Mutating a nanobody against a bacterial Mtc1 family protein

The target is a bacterial Mtc1 family protein, possibly a single domain of it: MAWTWRFEKSDGTETEPALQPEEFPTQGDAESWIGEYWKELLEGGAAQVTLFEDSTKIYGPMSLQADGA

The starting nanobody, numbered sequentially along its chain: EVQLLESGGGLVQPGGSLRLSCAASGRTSILWSMGWFRQAPGKGREFVATIRTRIPGTYYGDSVKGRFTISRDNSKNTAYLQMNSLRAEDTAVYYCAASTRLGINPYDEDEYDYWGQGTQVTVSS

Predicted complex (target, then binder):
């Protein structure tokens, strides 16, 4: 099982993140990585993220900005 | 596991303010959000506010936007709900809730894994 993030601008278009992670072995590892690097991701233009397990969307888009909705 | 302890409830006049606290203890490092739901007599549980603990994000129910503010102090594993401009309809038992999952629907009580026992807020003249 490979857990991956898709990185998006605020309008939903895919973007190259400032930090490109490798695949993660667990959902918890993927989420902890966001917890560590959300500032750098946001400053680099990735305003929201979508989580996948292999090719299956698990959740998202999830905003990295302070006022989510 | 995780235990949640609410405090700060009480009796207040309309237009007044209260601050609720929710202190988390135990394995608090697994939490991704802490928030508040409330239940008035004869009603279902209503979402009030949630704050993410490890990345930014605050969410408010429509009935409390502009009046209530959620905040946190991670060094104390504590979330706070500042309730201003209180009204009679804010009278309820307020429950602290916490989730161990990042990508939740914050409005859905089924997304929260841990719950406090509740603190009563009564707004009355």
């Amino acid at each position: 099982m490979a857990w991956t993030w898709r990185f998006e601008k605020s309008d939903g278009t895919e973007t190259e993140p400032a930090l490109q992670p490798e695949e993660f072995p667990t959902q918890g590892d993927a989420e902890s990585w966001i917890g560590e690097y959300w500032k750098e991701l946001l400053e680099g233009g990735a305003a929201q993220v979508t989580l996948f397990e292999d090719s299956t969307k698990i959740y998202g888009p999830m905003s990295l900005q302070a006022d989510g909705a | 596991e995780v235990q949640l302890l609410e405090s700060g409830g009480g009796l207040v006049q309309p237009g007044g303010s209260l601050r609720l606290s929710c202190a988390a203890s135990g394995r608090t490092s697994i939490l991704w959000s802490m928030g508040w739901f409330r239940q008035a007599p004869g009603k279902g549980r209503e979402f009030v506010a949630t704050i993410r603990t490890r990345i930014p994000g605050t969410y408010y129910g429509d009935s409390v936007k502009g009046r209530f503010t959620i905040s946190r102090d991670n060094s104390k594993n504590t979330a706070y709900l500042q309730m201003n401009s209180l009204r009679a309809e804010d009278t309820a038992v307020y429950y602290c809730a916490a989730s161990t999952r990042l990508g939740i629907n914050p409005y859905d009580e089924d997304e929260y894994d841990y719950w406090g026992q509740g603190t009563q807020v009564t707004v009355s003249s």

Every structure and binding outcome here is a computer prediction, not a measurement.

1. What happens when the nanobody takes Pro56→Thr in CDR2 and Leu102→Val in CDR3? Result: the variant scores far below the starting design, which remains the incumbent. Pro56 originally rests against the target's Trp38 and Ala66, and Leu102 against its Glu31, Ile34 and Met62. With both replaced, no reliable binding pose emerges, and either mutation could be responsible.

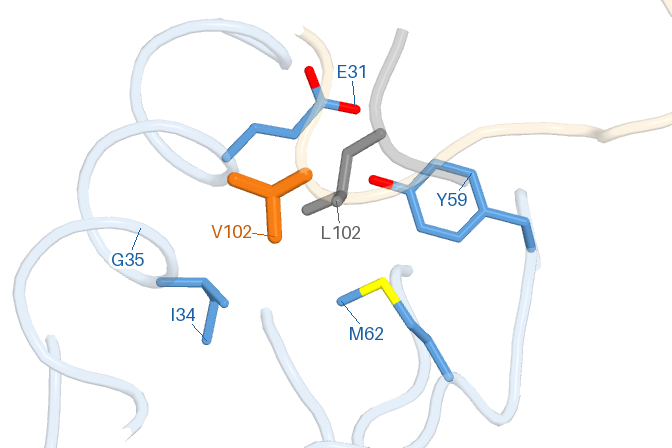
Leu102→Val near the target's Glu31, Ile34 and Met62, with the old side chain gray, the new one orange and target residues blue. Here and below, any dashes link polar atoms that lie close in one sampled model; only those that persist from model to model count as bonds in the text.

2. How does Leu102→Val fare alone? Result: it falls far below the incumbent. This mutation is enough to leave the pose uncertain. Valine is hydrophobic too, but it is shorter and branches next to the backbone, so it probably cannot span the target's helix at Ile34 and its loop at Met62 as leucine does.

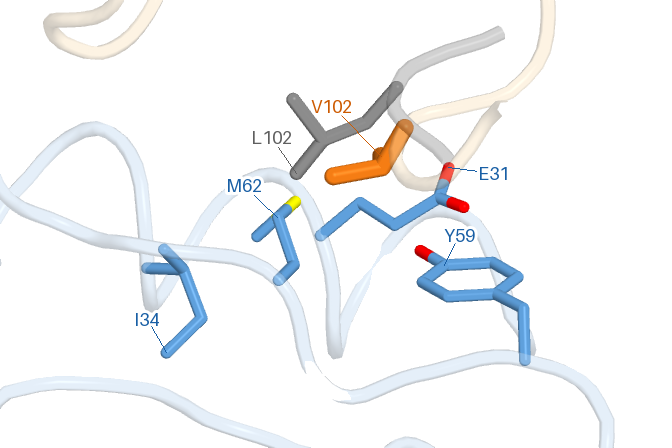
Leu102→Val beside the target's Glu31, Ile34, Tyr59 and Met62.

3. What about Pro56→Met with Tyr59→Thr, both in CDR2? Result: the pair scores below the incumbent. The nanobody's Tyr59 had lain against the target's Gly68, and Pro56 against Trp38 and Ala66, but the variant has no dependable pose. Losing proline's rigidity or tyrosine's broad ring could each account for that.

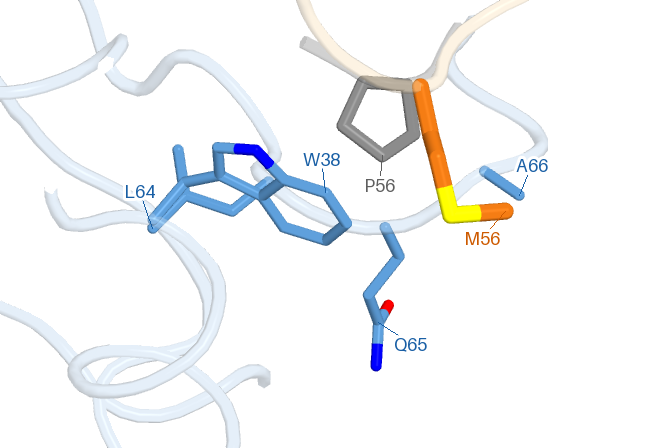
Pro56→Met overlaid on the earlier pose, near the target's Trp38, Leu64, Gln65 and Ala66.

4. What do two aromatic rings, Pro56→Phe and Leu102→Phe, do? Result: the variant lands far below the incumbent, without a trustworthy pose. Phenylalanine keeps both sites nonpolar, but it may be too bulky where proline meets the target's Trp38, or where leucine meets Ile34 and Met62.

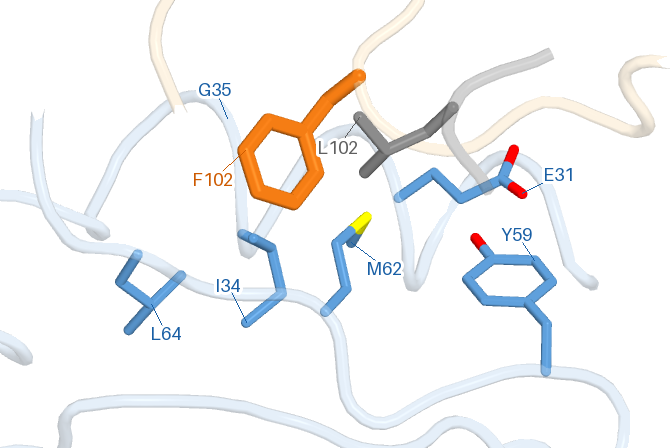
Leu102→Phe among the target's Glu31, Ile34, Met62 and Leu64.

5. How does Ile55→Arg in CDR2 compare? Result: it scores far below the incumbent. Ile55 nestles against Ile34 and Trp38 on the target's helix, and with arginine there the nanobody finds no convincing position. A long, charged side chain is probably costly to bury against this greasy patch.

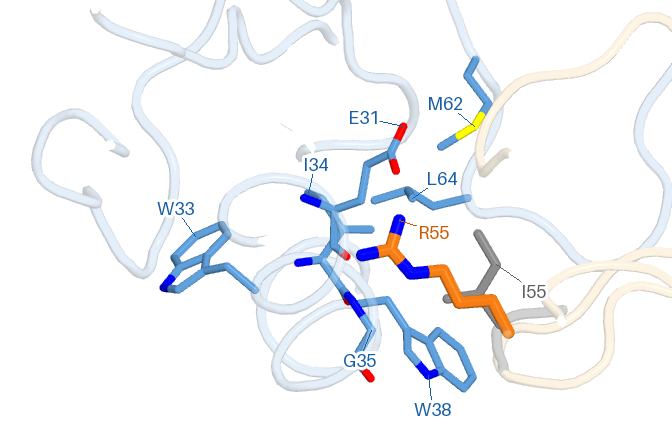
Ile55→Arg overlaid on the earlier pose, near the target's Ile34, Trp38 and Met62.

6. What follows from the adjacent CDR2 mutations Gly57→Asp and Thr58→Ser? Result: together they come in far below the incumbent. Both original residues hydrogen-bond backbone to backbone with the target's Ala66, whereas the variant's pose is unresolved. Side chains do not make those bonds, but replacing glycine may restrict the loop shape that allows them.

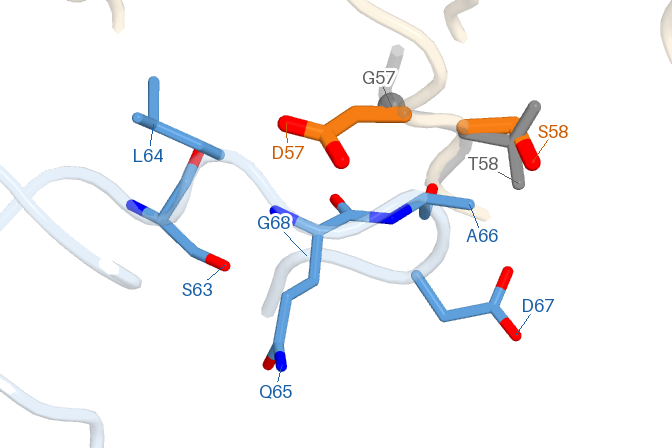
Gly57→Asp and Thr58→Ser overlaid on the earlier pose, beside the target's Gln65, Ala66 and Asp67.

7. And Trp32→Phe in CDR1 with Arg54→Ile in CDR2? Result: this variant scores far below the incumbent. The nanobody's Trp32 covers the target's Glu31, Ser32 and Gly35, while Arg54 only grazes the same helix. No reliable pose survives. A smaller ring may cover the helix less well, though the lost arginine could matter too.

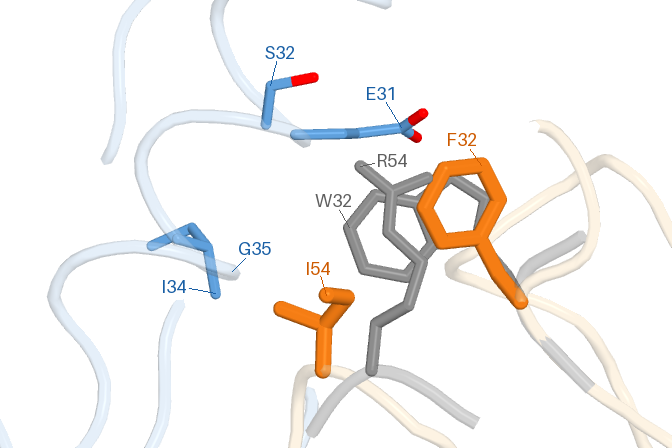
Trp32→Phe and Arg54→Ile overlaid on the earlier pose, by the target's Glu31, Ser32 and Gly35.

8. What does Thr58→Asn do by itself? Result: it scores about level with the incumbent and is not kept. The backbone hydrogen bond from position 58 to the target's Ala66 fades to a light touch. Meanwhile, Ile55 gains contact with the target's Met62, and Pro56 with its Leu64, which may offset the loss.

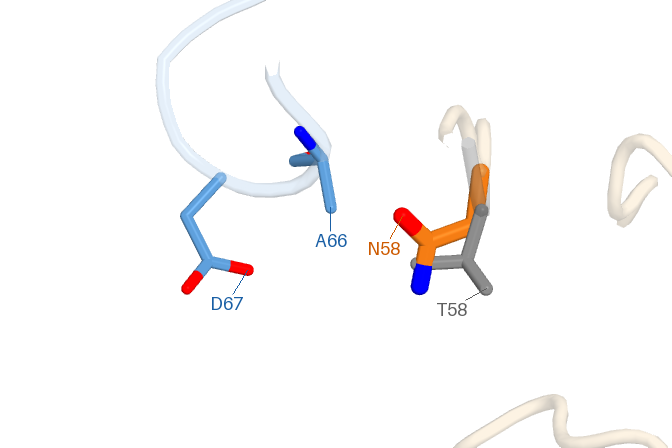
Thr58→Asn next to the target's Ala66 and Asp67.

9. How does Gly103→Thr in CDR3 turn out? Result: it scores above the incumbent and takes its place. Glycine only skimmed the target. Threonine hydrogen-bonds to the target's Gln27 and Glu31, also bonds to Glu31 through its backbone, and sits against Leu51 and Tyr59. Its hydroxyl and methyl groups seem suited to this partly polar, partly hydrophobic spot. The nanobody's Leu102 and Ile104 add backbone hydrogen bonds to the target's Glu31 and Tyr59 respectively, and Ile55 reaches Met62.

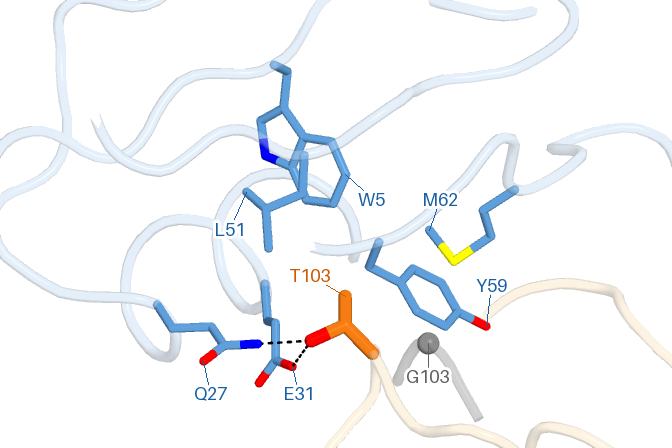
Gly103→Thr among the target's Gln27, Glu31, Leu51 and Tyr59.

10. With Thr103 in place, what comes of Arg54→Ile and Ile55→Val? Result: the score drops far below the incumbent's. Ile55 had been touching the target's Trp38 and Met62, with Arg54 just brushing Trp38, and now the pose is uncertain. Valine may be too short to bridge the patch. However, Arg54→Ile also featured in variant 7, so it remains a suspect.

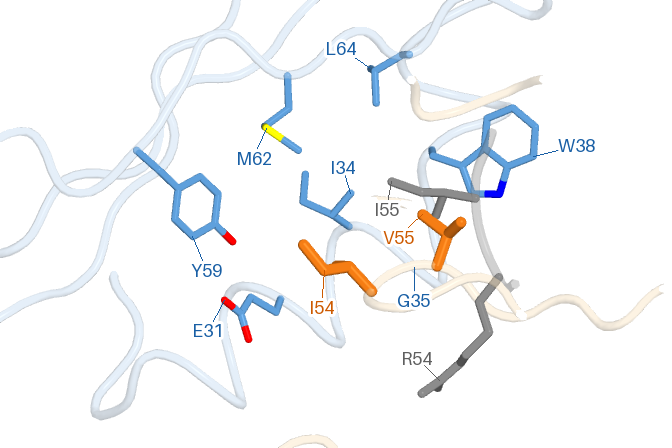
Arg54→Ile and Ile55→Val near the target's Ile34, Trp38 and Met62.

11. What if Arg52→Trp in CDR2 accompanies the reversion Thr103→Gly? Result: the variant sits far below the incumbent. Arg52 had leaned on the target's Met62 and hydrogen-bonded to the Ser63 backbone, and the reversion removes threonine's bonding hydroxyl. No credible pose remains. Since the starting design docks with Gly103, tryptophan is the likely cause of that, perhaps because its rigid ring cannot mimic arginine's reach.

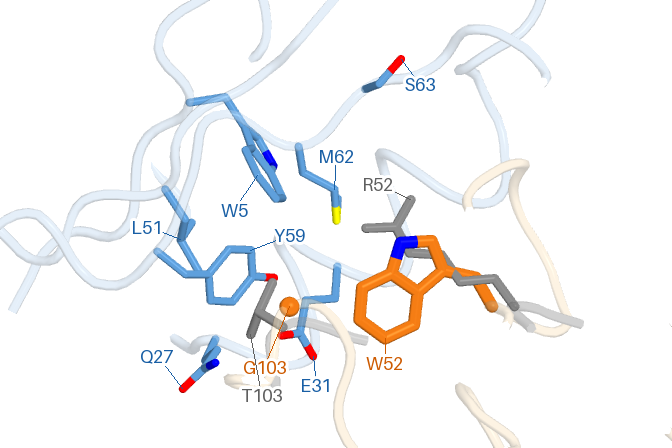
Arg52→Trp and Thr103→Gly near the target's Glu31, Met62 and Ser63.

12. How does Thr103→Gly fare alongside Pro106→Tyr in CDR3? Result: it scores below the incumbent. Gly103 gives up the hydrogen bonds to the target's Gln27 and Glu31, Leu102 loses its backbone bond to Glu31, and Arg52 and Ile55 slip off Met62. Position 106 makes no lasting contact as either residue, so the reversion is the likelier explanation.

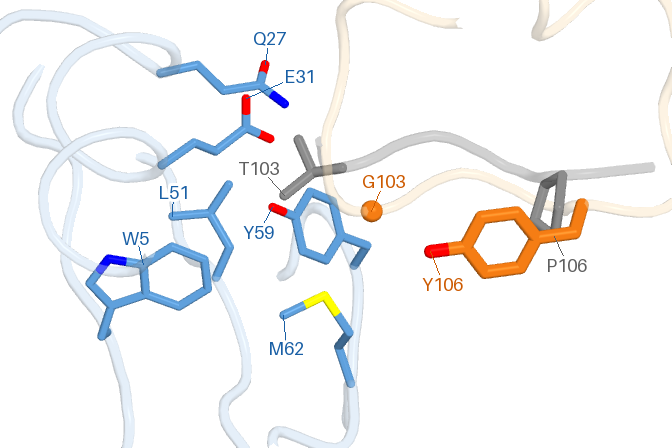
Thr103→Gly and Pro106→Tyr, shown with the target's Gln27, Glu31, Leu51 and Tyr59.

13. What about Ile55→Met with Leu102→Asp? Result: the combination scores far below the incumbent and yields no firm pose. Aspartate puts a negative charge where leucine met the target's acidic Glu31 and hydrophobic Ile34 and Met62, plausibly a poor match on both fronts. That leaves the effect of methionine, in isoleucine's place against Trp38 and Met62, unknown.

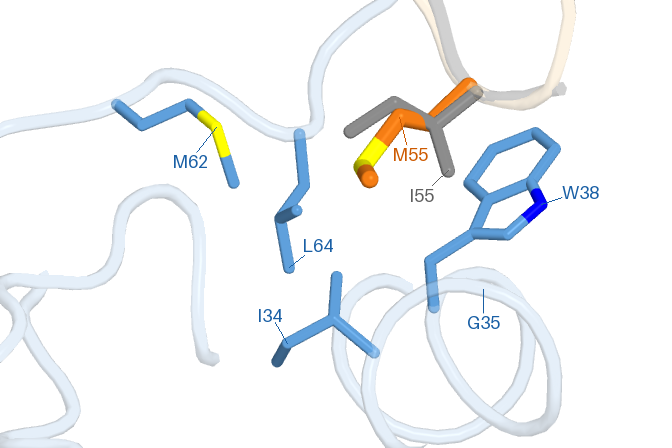
Ile55→Met overlaid on the earlier pose, near the target's Ile34, Trp38 and Met62.

14. Where do Arg52→Phe and Thr58→Lys leave the nanobody? Result: they put it far below the incumbent, with its pose undetermined. Phenylalanine cannot donate arginine's hydrogen bond to the target's Ser63 backbone. Thr58 was only grazing Asp67, so position 52 looks more suspect, though lysine is not tested separately.

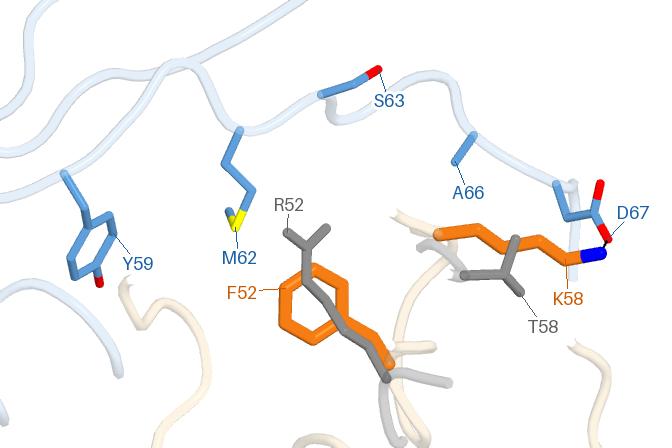
Arg52→Phe and Thr58→Lys beside the target's Met62, Ser63 and Asp67.

15. What is the effect of Pro56→Leu with Thr103→Pro? Result: the variant scores far below the incumbent and has no settled pose. Pro56 had fitted against the target's Trp38, Gln65 and Ala66. At 103, proline has neither the hydroxyl nor the backbone NH that threonine offers Glu31. Moving a proline out of one loop and into another could also reshape both.

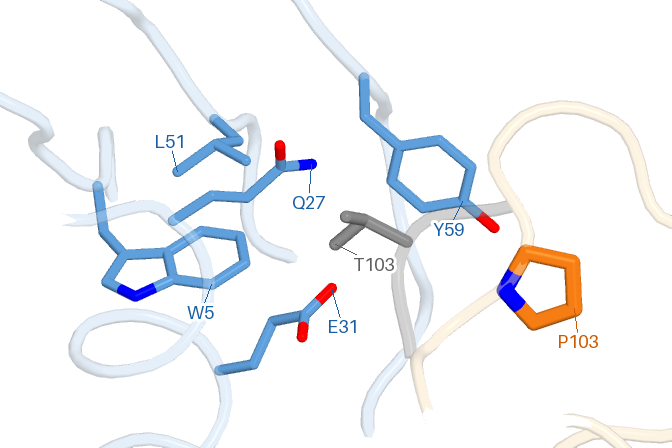
Thr103→Pro overlaid on the earlier pose, near the target's Gln27, Glu31 and Tyr59.

16. How do Ser33→Asn in CDR1 and Thr103→Tyr compare? Result: they score above the incumbent, and both are carried forward. Tyr103 trades threonine's hydrogen bonds for contact with the target's Tyr59, Gly60 and Met62, a surface that plausibly suits a flat ring. The nanobody's own Tyr59 picks up the target's Gly68 and Ala69. The backbone bonds from Leu102 and Ile104 disappear, as does Leu102's contact with Ile34. Position 33 has no steady contact before or after, but an indirect contribution from asparagine cannot be excluded.

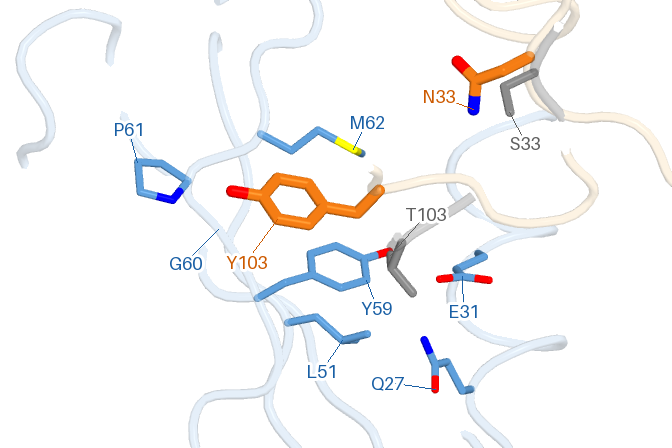
Thr103→Tyr and Ser33→Asn, shown with the target's Tyr59, Gly60 and Met62.

17. What happens with Trp32→His and Tyr103→Val? Result: the variant ends up far below the incumbent. Trp32 had covered the target's Glu31 and Gly35, and Tyr103 the stretch from Tyr59 to Met62. Both replacements are smaller, and the loss of contact area at either site may be why no dependable pose appears.

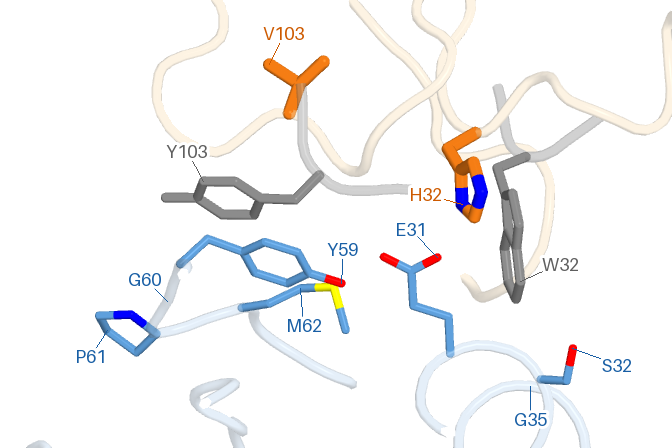
Trp32→His and Tyr103→Val near the target's Glu31, Gly35, Tyr59 and Met62.

18. And Ile55→Leu with Thr58→Gly? Result: this pair scores above the incumbent and replaces it. Leu55 meets the same target residues as isoleucine did, Ile34, Trp38 and Met62, while Gly58 only brushes Ala66. Pro56 gains contact with Gln65, and Arg52 loses contact with Met62. These small shifts do not clearly explain the gain. Leucine's different branching or glycine's flexibility might ease the fit.

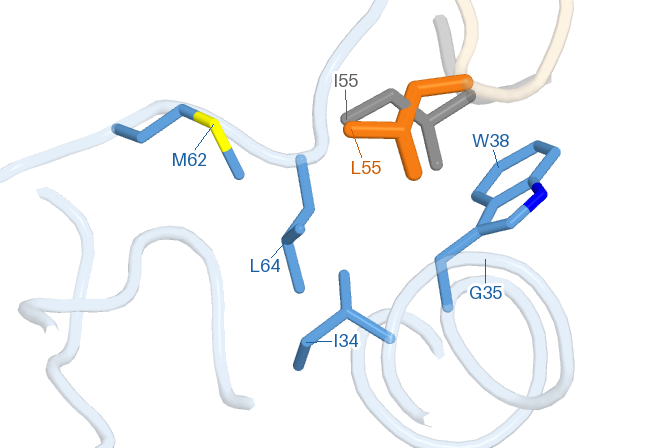
Ile55→Leu against the target's Ile34, Trp38 and Met62.

19. What do Trp32→Tyr and Leu102→Ile bring? Result: a score far below the incumbent's. The pose shifts. Tyr32 only skims the target's Glu31, where tryptophan lay across Glu31, Ser32 and Gly35, and Ile102 keeps Met62 but loses Glu31. Both mutations look conservative, yet together they seem to loosen the nanobody's hold on the helix.

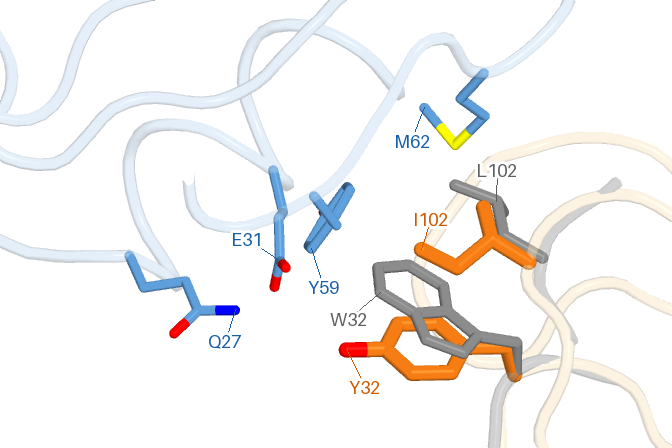
Trp32→Tyr and Leu102→Ile near the target's Glu31 and Met62, with the old binder overlaid on the new pose.

The best design is variant 18, which carries Ser33→Asn, Ile55→Leu, Thr58→Gly and Gly103→Tyr relative to the start. It scores far above the starting nanobody, and its interface is predicted with confidence.

Its sequence is: EVQLLESGGGLVQPGGSLRLSCAASGRTSILWNMGWFRQAPGKGREFVATIRTRLPGGYYGDSVKGRFTISRDNSKNTAYLQMNSLRAEDTAVYYCAASTRLYINPYDEDEYDYWGQGTQVTVSS

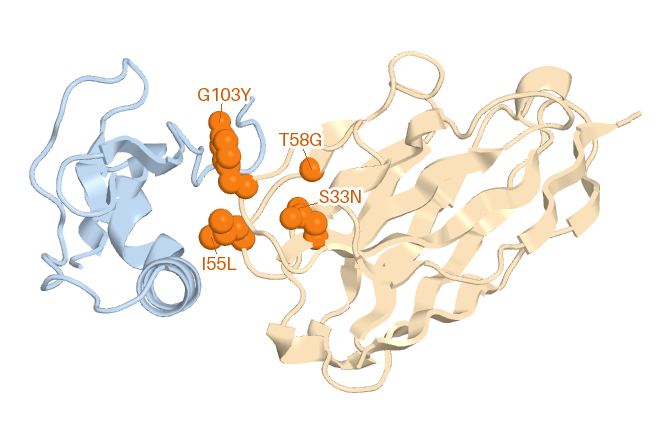
The final complex, with the target pale blue, the nanobody pale orange and the side chains that differ from the start as orange spheres.

For this target, the predictions favor a largely hydrophobic interface spanning the helix from Glu31 to Trp38 and the stretch from Tyr59 to Ala66. On the nanobody, that means Trp32's broad ring over the helix, leucine or isoleucine at 55 against Ile34, Trp38 and Met62, and compact Pro56 by Trp38 and Ala66. Leu102 sits between Glu31 and Met62, and Arg52 supplies a hydrogen bond to the target's Ser63 backbone. Position 103 rewards a side chain that reaches the target, either threonine bonding to Gln27 and Glu31 or, as in the best design, tyrosine lying along Tyr59, Gly60 and Met62. Position 58 is more forgiving, accommodating asparagine or glycine.

The clearest things the predictions advise against are arginine at 55 and valine at 102, each damaging alone. They also disfavor aromatic rings at 52, smaller rings at 32, and replacing Arg54, Pro56 or Gly57, although those warnings rest on paired mutations and are less certain.